The target is a putative lipoprotein from Leptonema, or possibly one domain of it: MARILVLAILTLLFTACHDPVEQKCLKICDKVVQCAASDQGAELQTRVRISCMDGCTIHQADILECYNENMECETLGKCMFNAIMSQY

The starting binder is an antibody Fv: VH: QVQLVESGGGLIQPGGSLRLSCAVSGFTVGYHDMTWVRQAPGKGLEWVSVIGLSGDTYYADSVVGRFTISRDNSKNTLYLQMNSLRAEDTAVYYCASTAFPGLLGGLLAYWGQGTLVTVSS VL: DIQMTQSPSTLSASVGDRVTITCRASQSIGSKLAWYQQKPGKAPKLLIYDASSLVSGVPSRFSGSGSGTEFTLTISSLQPDDFATYYCQQYYNGPSITFGQGTKVDIK

Here is the predicted structure of the unmutated complex.
């Protein structure tokens, strides 16, 4: 009982502590790192992730118009690029 | 809003040195591929140099050994150190950037308005 | 290095004309080709990437086609705002990139 409640509370706290925009961008940017830097060291992967998060949190609405989690890397690249450039 | 602003151009004699700066806002300079492109008066675009996410640097044959690209994340600024300047280095120098790290490399989405370097006796 | 050759170097056309600019690569670059527009005194502006993909906000009268070594930029109905110089650029197999020498489009 107590351990199940603690796990549920921790799950709710993580969900409540994260902006819904940030949570979706975390998933999108995990895939971006896999596409762009999967063969690179942890430091470079972190740099890609941080930059992806910066762009994704600003442009999430436009990204979600083209994004799906089954996209191939080339299509994901175009989706991200078009969303980011739509306001430039 | 993304903005790239070059500075440091001017008139210099052959053999001289200049350092160009590109102040970046709207993204962190160290998390994008950052590029210098130049354009001689009345001529086309010429790639000069790139510094990638990993910090690796690459140069055009026409400038290798004389120019050094670098960045300073604390100032969010890209630099081009130009040594042993020649008349053929006279150009408007643009800094440019990819829109997104690690995808569509080499694609120059963001550009500054350029700074003029004139190398003349 | 991959050399990019544009043709023509200059052209003159009237508003409403279809304008075609070609770009030839010295080796296959797949579809890794971009087109830029540059107006006098301004920085280049990216129009098309991946040979045929329009950047958001670029008018639909612009189109790109081609793969391998031969590429075309087409303006279906030239407008006064299209007076500019156009550059192709390869971004195949980095780290270097190269530009074509440019095509100046003059409005009659």
């Amino acid at each position: 009982m107590a351990r199940i409640l603690v796990l549920a509370i921790l799950t709710l706290l993580f969900t409540a502590c994260h902006d819904p925009v940030e949570q979706k961008c975390l998933k999108i940017c995990d895939k971006v790192v896999q596409c762009a830097a999967s063969d690179q060291g942890a430091e470079l992967q972190t740099r890609v992730r941080i930059s992806c998060m910066d762009g994704c949190t600003i442009h999430q609405a436009d990204i979600l118009e083209c994004y799906n989690e089954n996209m191939e890397c080339e299509t994901l690249g175009k989706c991200m690029f078009n969303a980011i450039m739509s306001q430039y | 809003q993304v903005q790239l602003v070059e500075s440091g151009g001017g008139l210099i004699q052959p053999g001289g040195s200049l350092r160009l700066s590109c102040a970046v806002s709207g993204f962190t300079v160290g998390y994008h591929d950052m590029t210098w492109v130049r354009q001689a008066p009345g001529k086309g675009l010429e790639w000069v140099s790139v510094i990638g996410l990993s910090g690796d640097t690459y140069y055009a044959d026409s400038v290798v050994g004389r120019f050094t690209i670098s960045r300073d994340n604390s100032k969010n600024t890209l630099y081009l150190q130009m040594n042993s300047l020649r008349a053929e280095d006279t150009a408007v120098y643009y800094c440019a950037s990819t829109a997104f790290p690690g995808l569509l490399g080499g694609l120059l989405a963001y550009w500054g308005q350029g700074t003029l370097v004139t190398v003349s006796s | 290095d991959i050399q990019m050759t544009q043709s023509p170097s200059t052209l003159s056309a009237s508003v409403g004309d279809r304008v075609t600019i070609t770009c030839r690569a010295s080796q296959s670059i797949g579809s890794k080709l971009a087109w830029y527009q540059q107006k006098p005194g301004k920085a280049p502006k990216l129009l098309i990437y991946d040979a045929s993909s329009l950047v958001s906000g670029v008018p639909s009268r612009f189109s790109g086609s081609g793969s391998g070594t031969e590429f075309t930029l087409t303006i279906s109905s030239l407008q006064p705002d299209d007076f500019a110089t156009y550059y192709c650029q390869q971004y195949y197999n980095g780290p270097s990139i190269t530009f074509g020498q440019g095509t100046k489009v003059d409005i009659k």

Binder residues carry H: for the heavy chain or L: for the light, and target residues have no prefix. Numbering runs sequentially along each chain and follows no antibody scheme.

The site is mostly helical. CDR-H1 and CDR-H2 face the stretch from Leu44 to Ser51. CDR-H3 reaches from Val32 and Ala36 across to Phe81, Met85 and Tyr88, while the light chain lies along the stretch from Glu74 to Ser86.

The structures and effects described here are all model predictions, untested by experiment. Each mutant is built on and compared with the parent, the best design so far.

## Mutant 1: H:101 and H:103

This mutant has alanine in place of H:Pro101, which rests on Ser51, and isoleucine in place of H:Leu103, which meets Val32, Ala36 and Gly77. Swapping in the pair is predicted to leave an about equally good binder, and the parent stays.

The alanine touches Val48 and forms a backbone hydrogen bond to Ser51, while the isoleucine loses Ala36. The gains and losses may cancel.

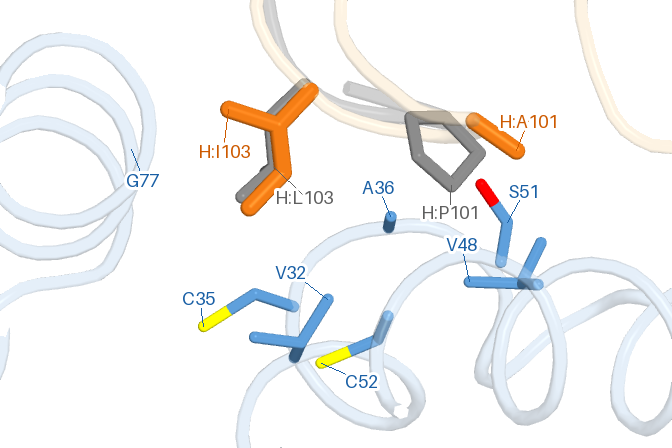
Alanine at H:101 and isoleucine at H:103 near Val32, Val48 and Ser51, with old side chains gray, new ones orange and target residues blue. These views use one predicted model apiece and draw its polar contacts as dashes; the discussion ignores those that don't recur across predictions.

## Mutant 2: L:56

Phenylalanine goes in place of L:Ser56, a CDR-L2 residue that touches Ser86 and hydrogen-bonds to the Asn82 backbone. This is expected to leave the complex essentially unchanged, and it is not kept.

The ring still meets Ser86 but cannot make the hydrogen bond. Either that bond is worth little or the larger surface compensates.

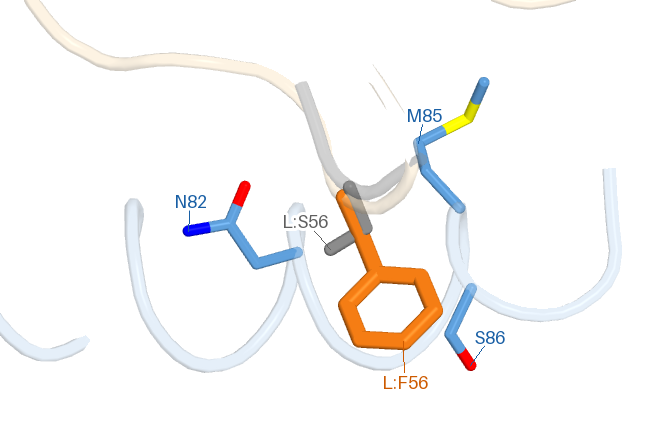
Phenylalanine at L:56 with Asn82, Met85 and Ser86.

## Mutant 3: H:32

In CDR-H1, phenylalanine stands in place of H:His32, which hydrogen-bonds to Ser51. Predicted affinity is compromised, so histidine stays.

The mutant complex cannot be modelled reliably. One plausible cause is that phenylalanine has no polar ring atom to offer the serine hydroxyl.

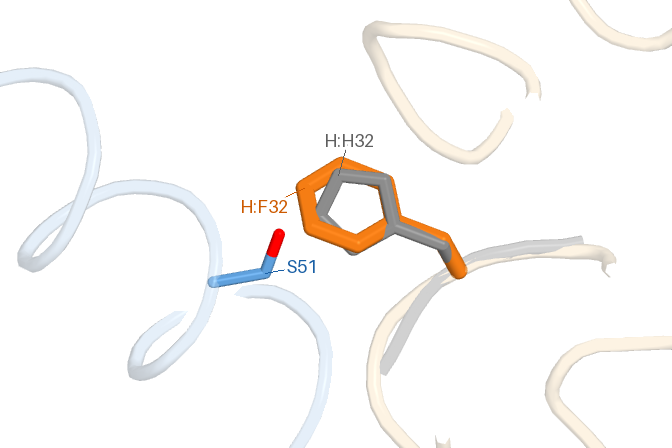
Phenylalanine at H:32 with Ser51.

## Mutant 4: H:110, L:49, L:53 and L:56

Phenylalanine goes in place of H:Tyr110, which lies against Met85 and Tyr88, and lysine in place of framework L:Tyr49, which contacts Lys78 and Phe81 and hydrogen-bonds to Asn82. Threonine replaces L:Ser53, which grazes Lys78, and glycine replaces L:Ser56, the partner of Asn82 and Ser86. Swapping these in is predicted to give a far weaker binder, and all are dropped.

No dependable binding arrangement emerges. Trading an aromatic ring for a positive charge beside Lys78 is a likely problem, though any of the four could contribute.

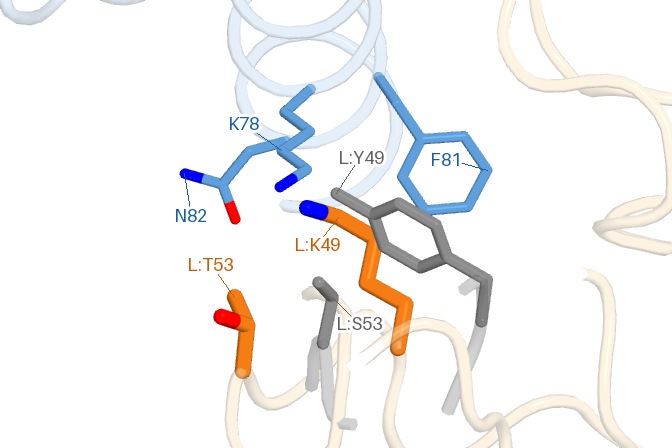
Lysine at L:49 and threonine at L:53 with Lys78, Phe81 and Asn82.

## Mutant 5: H:100

CDR-H3 takes leucine in place of H:Phe100, whose ring contacts Val32, Cys52, Met80 and Ile84. The substitution is expected to strengthen the complex, and this mutant becomes the parent.

Leucine keeps Met80 and Ile84 and exchanges the others for Gly77 and Phe81. Nearby, H:Pro101 gains Cys52 and H:Leu103 loses Gly77. A smaller, flexible hydrophobic side chain probably settles against this helix more easily than a rigid ring.

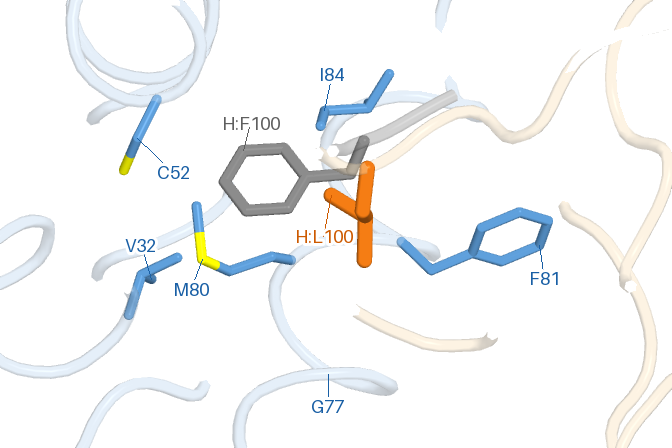
Leucine at H:100 with Gly77, Met80, Phe81 and Ile84.

## Mutant 6: H:103 and H:104

Phenylalanines go in place of H:Leu103, now against Val32, Cys35 and Ala36, and H:Leu104, against Gly77 and Phe81. Predicted affinity is improved, and both are carried forward.

The rings retain those contacts, with H:Phe103 adding Leu76 and Gly77 and H:Phe104 adding Lys78. Glycine has no side chain, so Gly77 may leave a shallow surface that broad rings cover well. This apparently outweighs H:Leu100 losing Ile84 and H:Pro101 losing Val48 and Cys52.

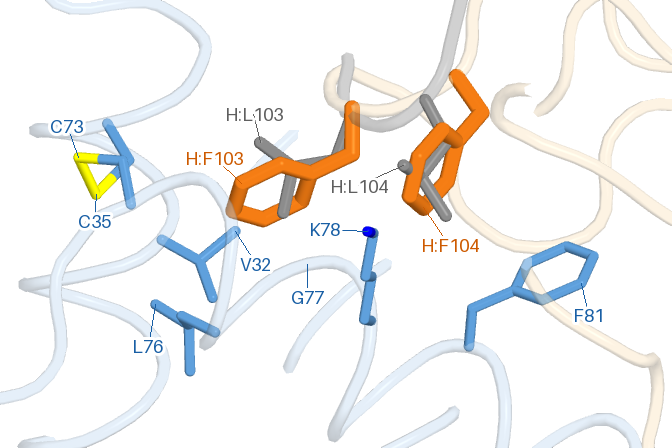
Phenylalanines at H:103 and H:104 with Val32, Leu76, Gly77 and Phe81.

## Mutant 7: H:102, H:109 and L:49

Aspartate goes in place of H:Gly102, which brushes Ala36, and histidine in place of H:Ala109, which sits against Phe81 and Met85. Valine replaces L:Tyr49, the partner of Lys78, Phe81 and Asn82. Swapping in all three is predicted to leave a much weaker binder, so the parent stands.

The structure is too uncertain to read. Polar groups on nonpolar surfaces, crowding at H:109 and the missing tyrosine ring are all possible causes.

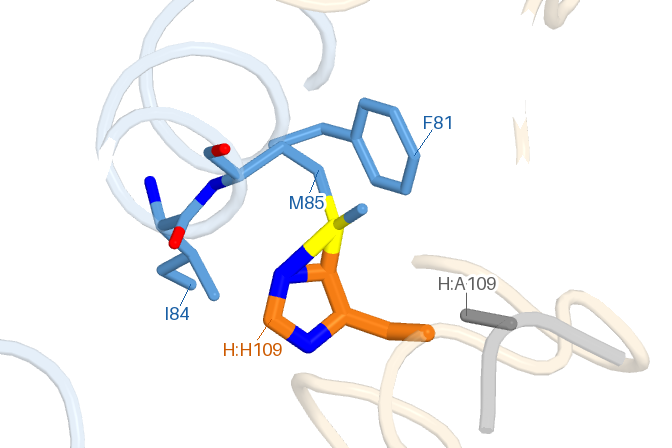
Histidine at H:109 with Phe81, Ile84 and Met85.

## Mutant 8: H:101

Leucine goes in place of H:Pro101, which rests on Ser51. This is expected to weaken the complex, and proline is retained.

Leucine keeps Ser51 and adds Val48, so the contacts do not explain the result. Since alanine is tolerated in mutant 1, albeit with a second substitution, extra bulk seems a likelier cause than lost proline rigidity.

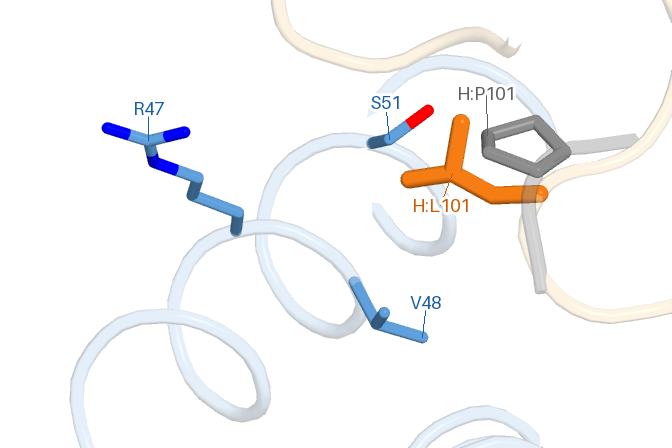
Leucine at H:101 with Arg47, Val48 and Ser51.

## Mutant 9: H:103, H:104, H:110 and L:56

Isoleucines go in place of H:Phe103 and H:Phe104, which together cover the surface around Val32, Gly77 and Phe81. Lysine replaces H:Tyr110 beside Met85 and Tyr88, and aspartate replaces L:Ser56 beside Asn82 and Ser86. Predicted affinity is severely compromised, and nothing is kept.

The binder cannot be placed with confidence. Removing three aromatic rings probably strips away much of its nonpolar packing, but the individual effects cannot be separated.

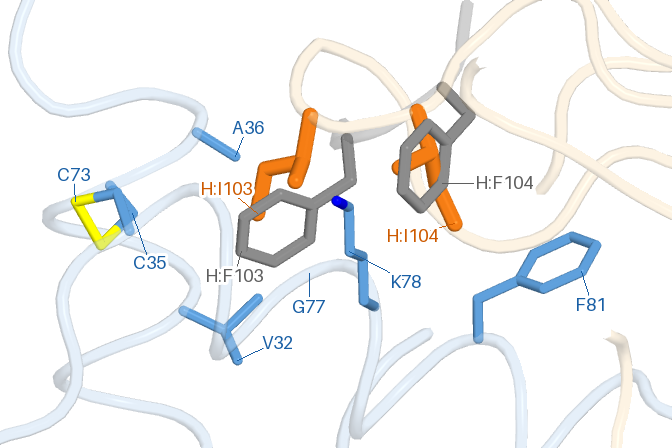
Isoleucines at H:103 and H:104 with Val32, Ala36, Gly77 and Phe81.

## Mutant 10: L:49

Tryptophan goes in place of L:Tyr49, which lies against Lys78 and Phe81 and hydrogen-bonds to Asn82. Swapping it in is predicted to give a weaker binder, so tyrosine stays.

Tryptophan keeps both packing partners but loses the hydrogen bond. Its surroundings shift too: H:Leu100 and H:Pro101 regain Ile84 and Val48, but L:Leu46 loses Phe81, H:Phe103 loses Leu76 and H:Val2 loses Tyr88. Tyrosine's size and hydroxyl seem to matter beyond its aromatic character.

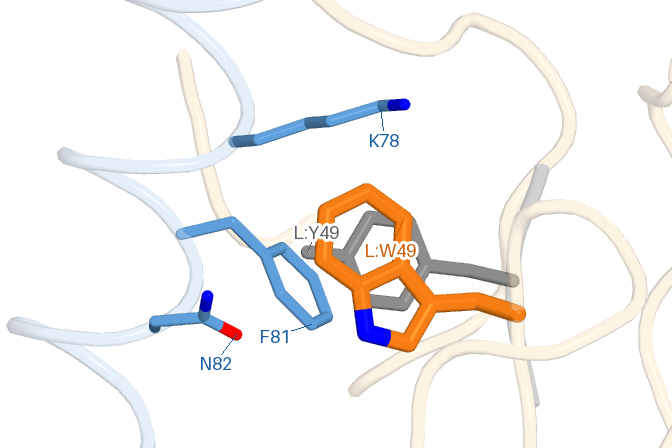
Tryptophan at L:49 with Lys78, Phe81 and Asn82.

## Mutant 11: H:109

Near the end of CDR-H3, asparagine stands in place of H:Ala109, which touches Phe81 and Met85. This is expected to weaken the complex greatly, and it is discarded.

Asparagine reaches the same residues, but H:Ala99 loses Phe81 and H:Val2 loses Tyr88. A larger, polar amide probably fits poorly in a nonpolar space suited to a methyl group.

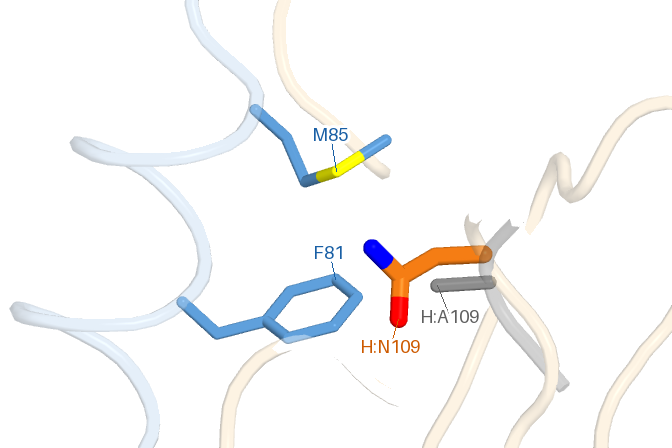
Asparagine at H:109 with Phe81 and Met85.

## Mutant 12: H:31, H:109, H:110 and L:56

Asparagine goes in place of H:Tyr31, which covers Arg47, Ile50 and Ser51, and tryptophan in place of H:Ala109, beside Phe81 and Met85. Valine replaces H:Tyr110 at Met85 and Tyr88, and alanine replaces L:Ser56 at Asn82 and Ser86. Computed affinity is heavily compromised, and the parent stands.

The asparagine holds only Arg47, the valine has no lasting contact, and the alanine touches Met85. Tryptophan adds Tyr88, while L:Leu46, L:Tyr49 and L:Val55 lose Phe81, Lys78 and Met85 respectively. Its bulk may push the light chain away, compounding the loss of two tyrosines.

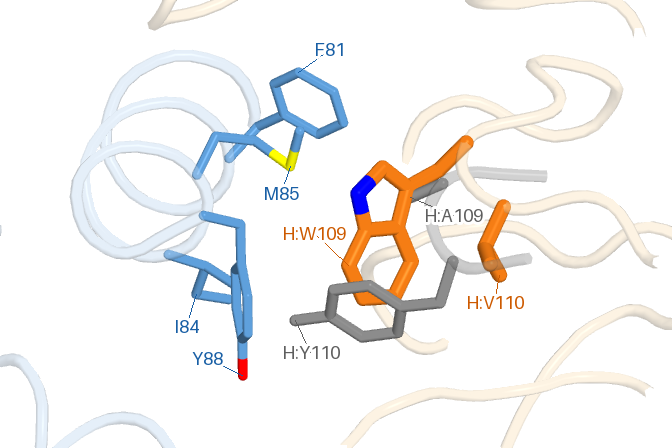
Tryptophan at H:109 and valine at H:110 with Phe81, Met85 and Tyr88.

## Mutant 13: H:30, H:54 and H:105

Glutamate goes in place of H:Gly30, which grazes Arg47, and aspartate in place of H:Ser54, which grazes Leu44. Proline replaces H:Gly105, which has no stable target contact. Swapping these in is predicted to give a stronger binder, which becomes the parent.

H:Glu30 forms a salt bridge with Arg47, while the other two stay peripheral. H:Thr28 gains a hydrogen bond to the target's Asp54 and H:Leu53 gains Arg47 and Val48, although H:Leu100 loses Gly77 and H:Phe104 loses Lys78. Charge pairing is an attractive explanation, but proline may also help by stiffening CDR-H3.

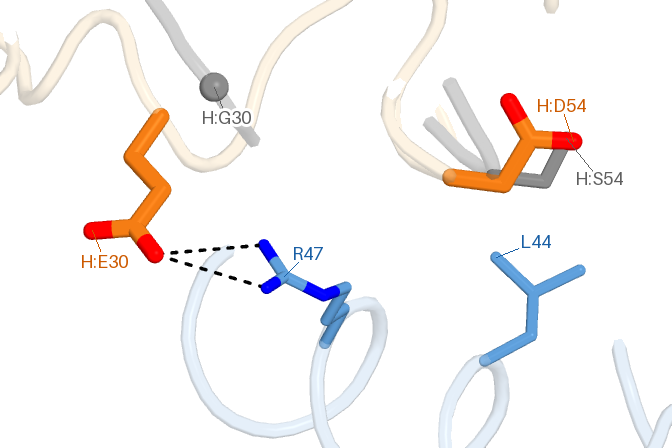
Glutamate at H:30 and aspartate at H:54 with Leu44 and Arg47.

## Mutant 14: H:30, H:31, H:102 and L:50

Isoleucine goes in place of H:Glu30 and asparagine in place of L:Asp50, the salt-bridge partners of Arg47 and Lys78 respectively. Phenylalanine replaces H:Tyr31 on Arg47, Ile50 and Ser51, and lysine replaces H:Gly102, which skims Ala36 and Val48. The set is expected to weaken the complex and is dropped.

Phenylalanine preserves the tyrosine's contacts, lysine lies along Ala36, Leu44 and Val48, and isoleucine makes a backbone hydrogen bond to Arg47. However, both salt bridges disappear, as do the hydrogen bonds from H:Thr28 to Asp54 and L:Ser53 to Lys78. These losses probably outweigh the added packing and any relief of repulsion between L:Asp50 and Glu74.

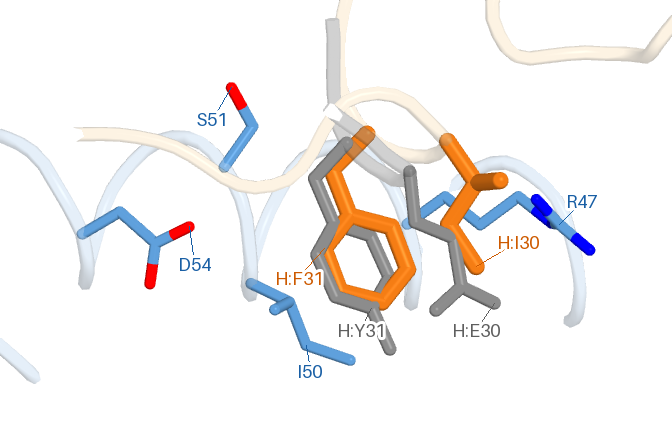
Isoleucine at H:30 and phenylalanine at H:31 with Arg47, Ile50 and Ser51.

## Mutant 15: H:54, L:31, L:52 and L:97

Serine returns in place of H:Asp54, which only brushes Leu44. Threonine replaces L:Ser31, aspartate replaces L:Ser52 and valine replaces L:Ile97, all at positions without persistent target contact. Predicted affinity is improved, and all four are carried forward.

H:Ser54 grazes Leu44 and Arg47, L:Asp52 just reaches Lys78, and the other two remain off the interface. H:Leu53 gains a backbone hydrogen bond to Arg47. That bond or the extra negative charge near Lys78 may help, but the contacts give no firm explanation.

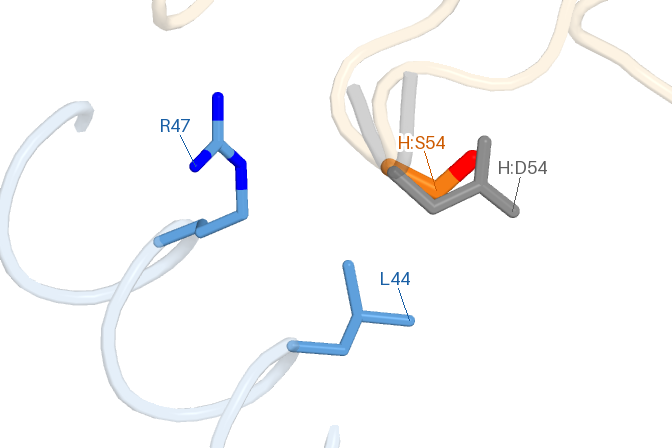
Serine at H:54 with Leu44 and Arg47.

## Mutant 16: H:32, H:100 and H:103

Tyrosine goes in place of H:His32, now only lightly touching Ser51, and phenylalanine in place of H:Leu100, which meets Met80 and Phe81. Isoleucine replaces H:Phe103, which spans Val32, Cys35, Ala36, Leu76 and Gly77. Swapping these in is predicted to leave a far weaker binder, so the parent stays.

The tyrosine makes only glancing contacts, H:Phe100 trades Phe81 for Cys52 and Ile84, and the isoleucine retains just Gly77. The hydrogen bonds from H:Thr28 and H:Leu53 also vanish. Undoing packing gained in mutants 5 and 6 probably contributes.

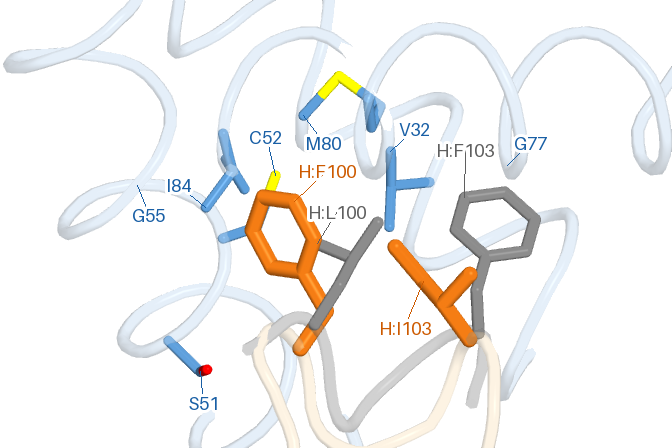
Phenylalanine at H:100 and isoleucine at H:103 with Val32, Cys52, Gly77 and Met80.

## Mutant 17: H:99 and H:110

Glycine goes in place of H:Ala99, which touches Phe81, and histidine in place of H:Tyr110, which lies against Met85 and Tyr88. Predicted affinity is severely compromised, and neither is kept.

Both new residues make only faint contact, and the backbone hydrogen bonds from H:Trp111 to Tyr88 and H:Leu53 to Arg47 are lost. The smaller residues probably leave the nonpolar patch around Phe81 and Met85 poorly covered.

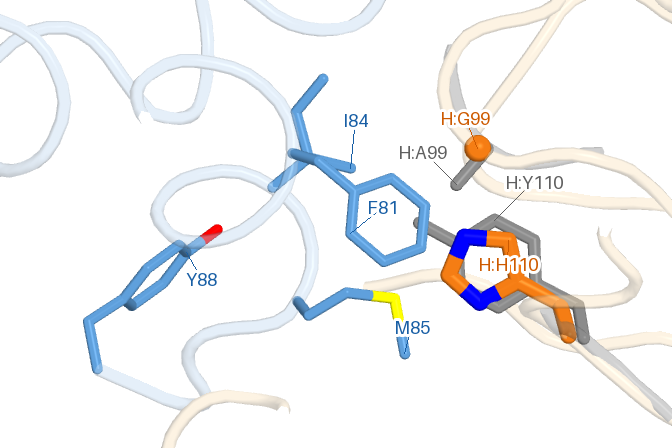
Glycine at H:99 and histidine at H:110 with Phe81, Ile84, Met85 and Tyr88.

## The resulting design

Mutant 15 is the best overall, predicted to bind far better than the starting Fv: VH: QVQLVESGGGLIQPGGSLRLSCAVSGFTVEYHDMTWVRQAPGKGLEWVSVIGLSGDTYYADSVVGRFTISRDNSKNTLYLQMNSLRAEDTAVYYCASTALPGFFPGLLAYWGQGTLVTVSS VL: DIQMTQSPSTLSASVGDRVTITCRASQSIGTKLAWYQQKPGKAPKLLIYDADSLVSGVPSRFSGSGSGTEFTLTISSLQPDDFATYYCQQYYNGPSVTFGQGTKVDIK

It differs from the start by H:Glu30, H:Leu100, H:Phe103, H:Phe104, H:Pro105, L:Thr31, L:Asp52 and L:Val97, and its interface is modelled with confidence.

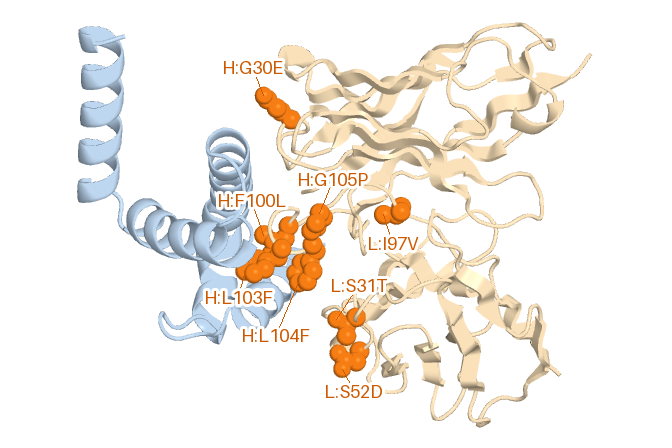
The final complex, with the target pale blue, the binder pale orange and side chains that differ from the start as orange spheres.

## What the target wants

The predictions favor a closely fitted nonpolar core from CDR-H3: leucine at H:100 against Met80 and Phe81, and phenylalanines at H:103 and H:104 around Gly77. They favor small alanine at H:109 beside Phe81 and Met85, and tyrosine at L:49, which both packs and hydrogen-bonds. H:Ala99 and H:Tyr110 also appear worth keeping, although they are changed only in combinations.

Around that core, the favored designs pair Arg47 with H:Glu30 and Lys78 with L:Asp50, and keep an aromatic ring at H:31, again on evidence from grouped substitutions. L:56 seems more permissive, accepting phenylalanine as well as serine.

The predictions argue against larger or polar residues at H:109, leucine at H:101, phenylalanine at H:32 and tryptophan at L:49. They also disfavor combinations that remove the core's aromatic rings or both salt bridges. An added contact is not enough in itself, so judge each side chain also by what its neighbours gain or lose.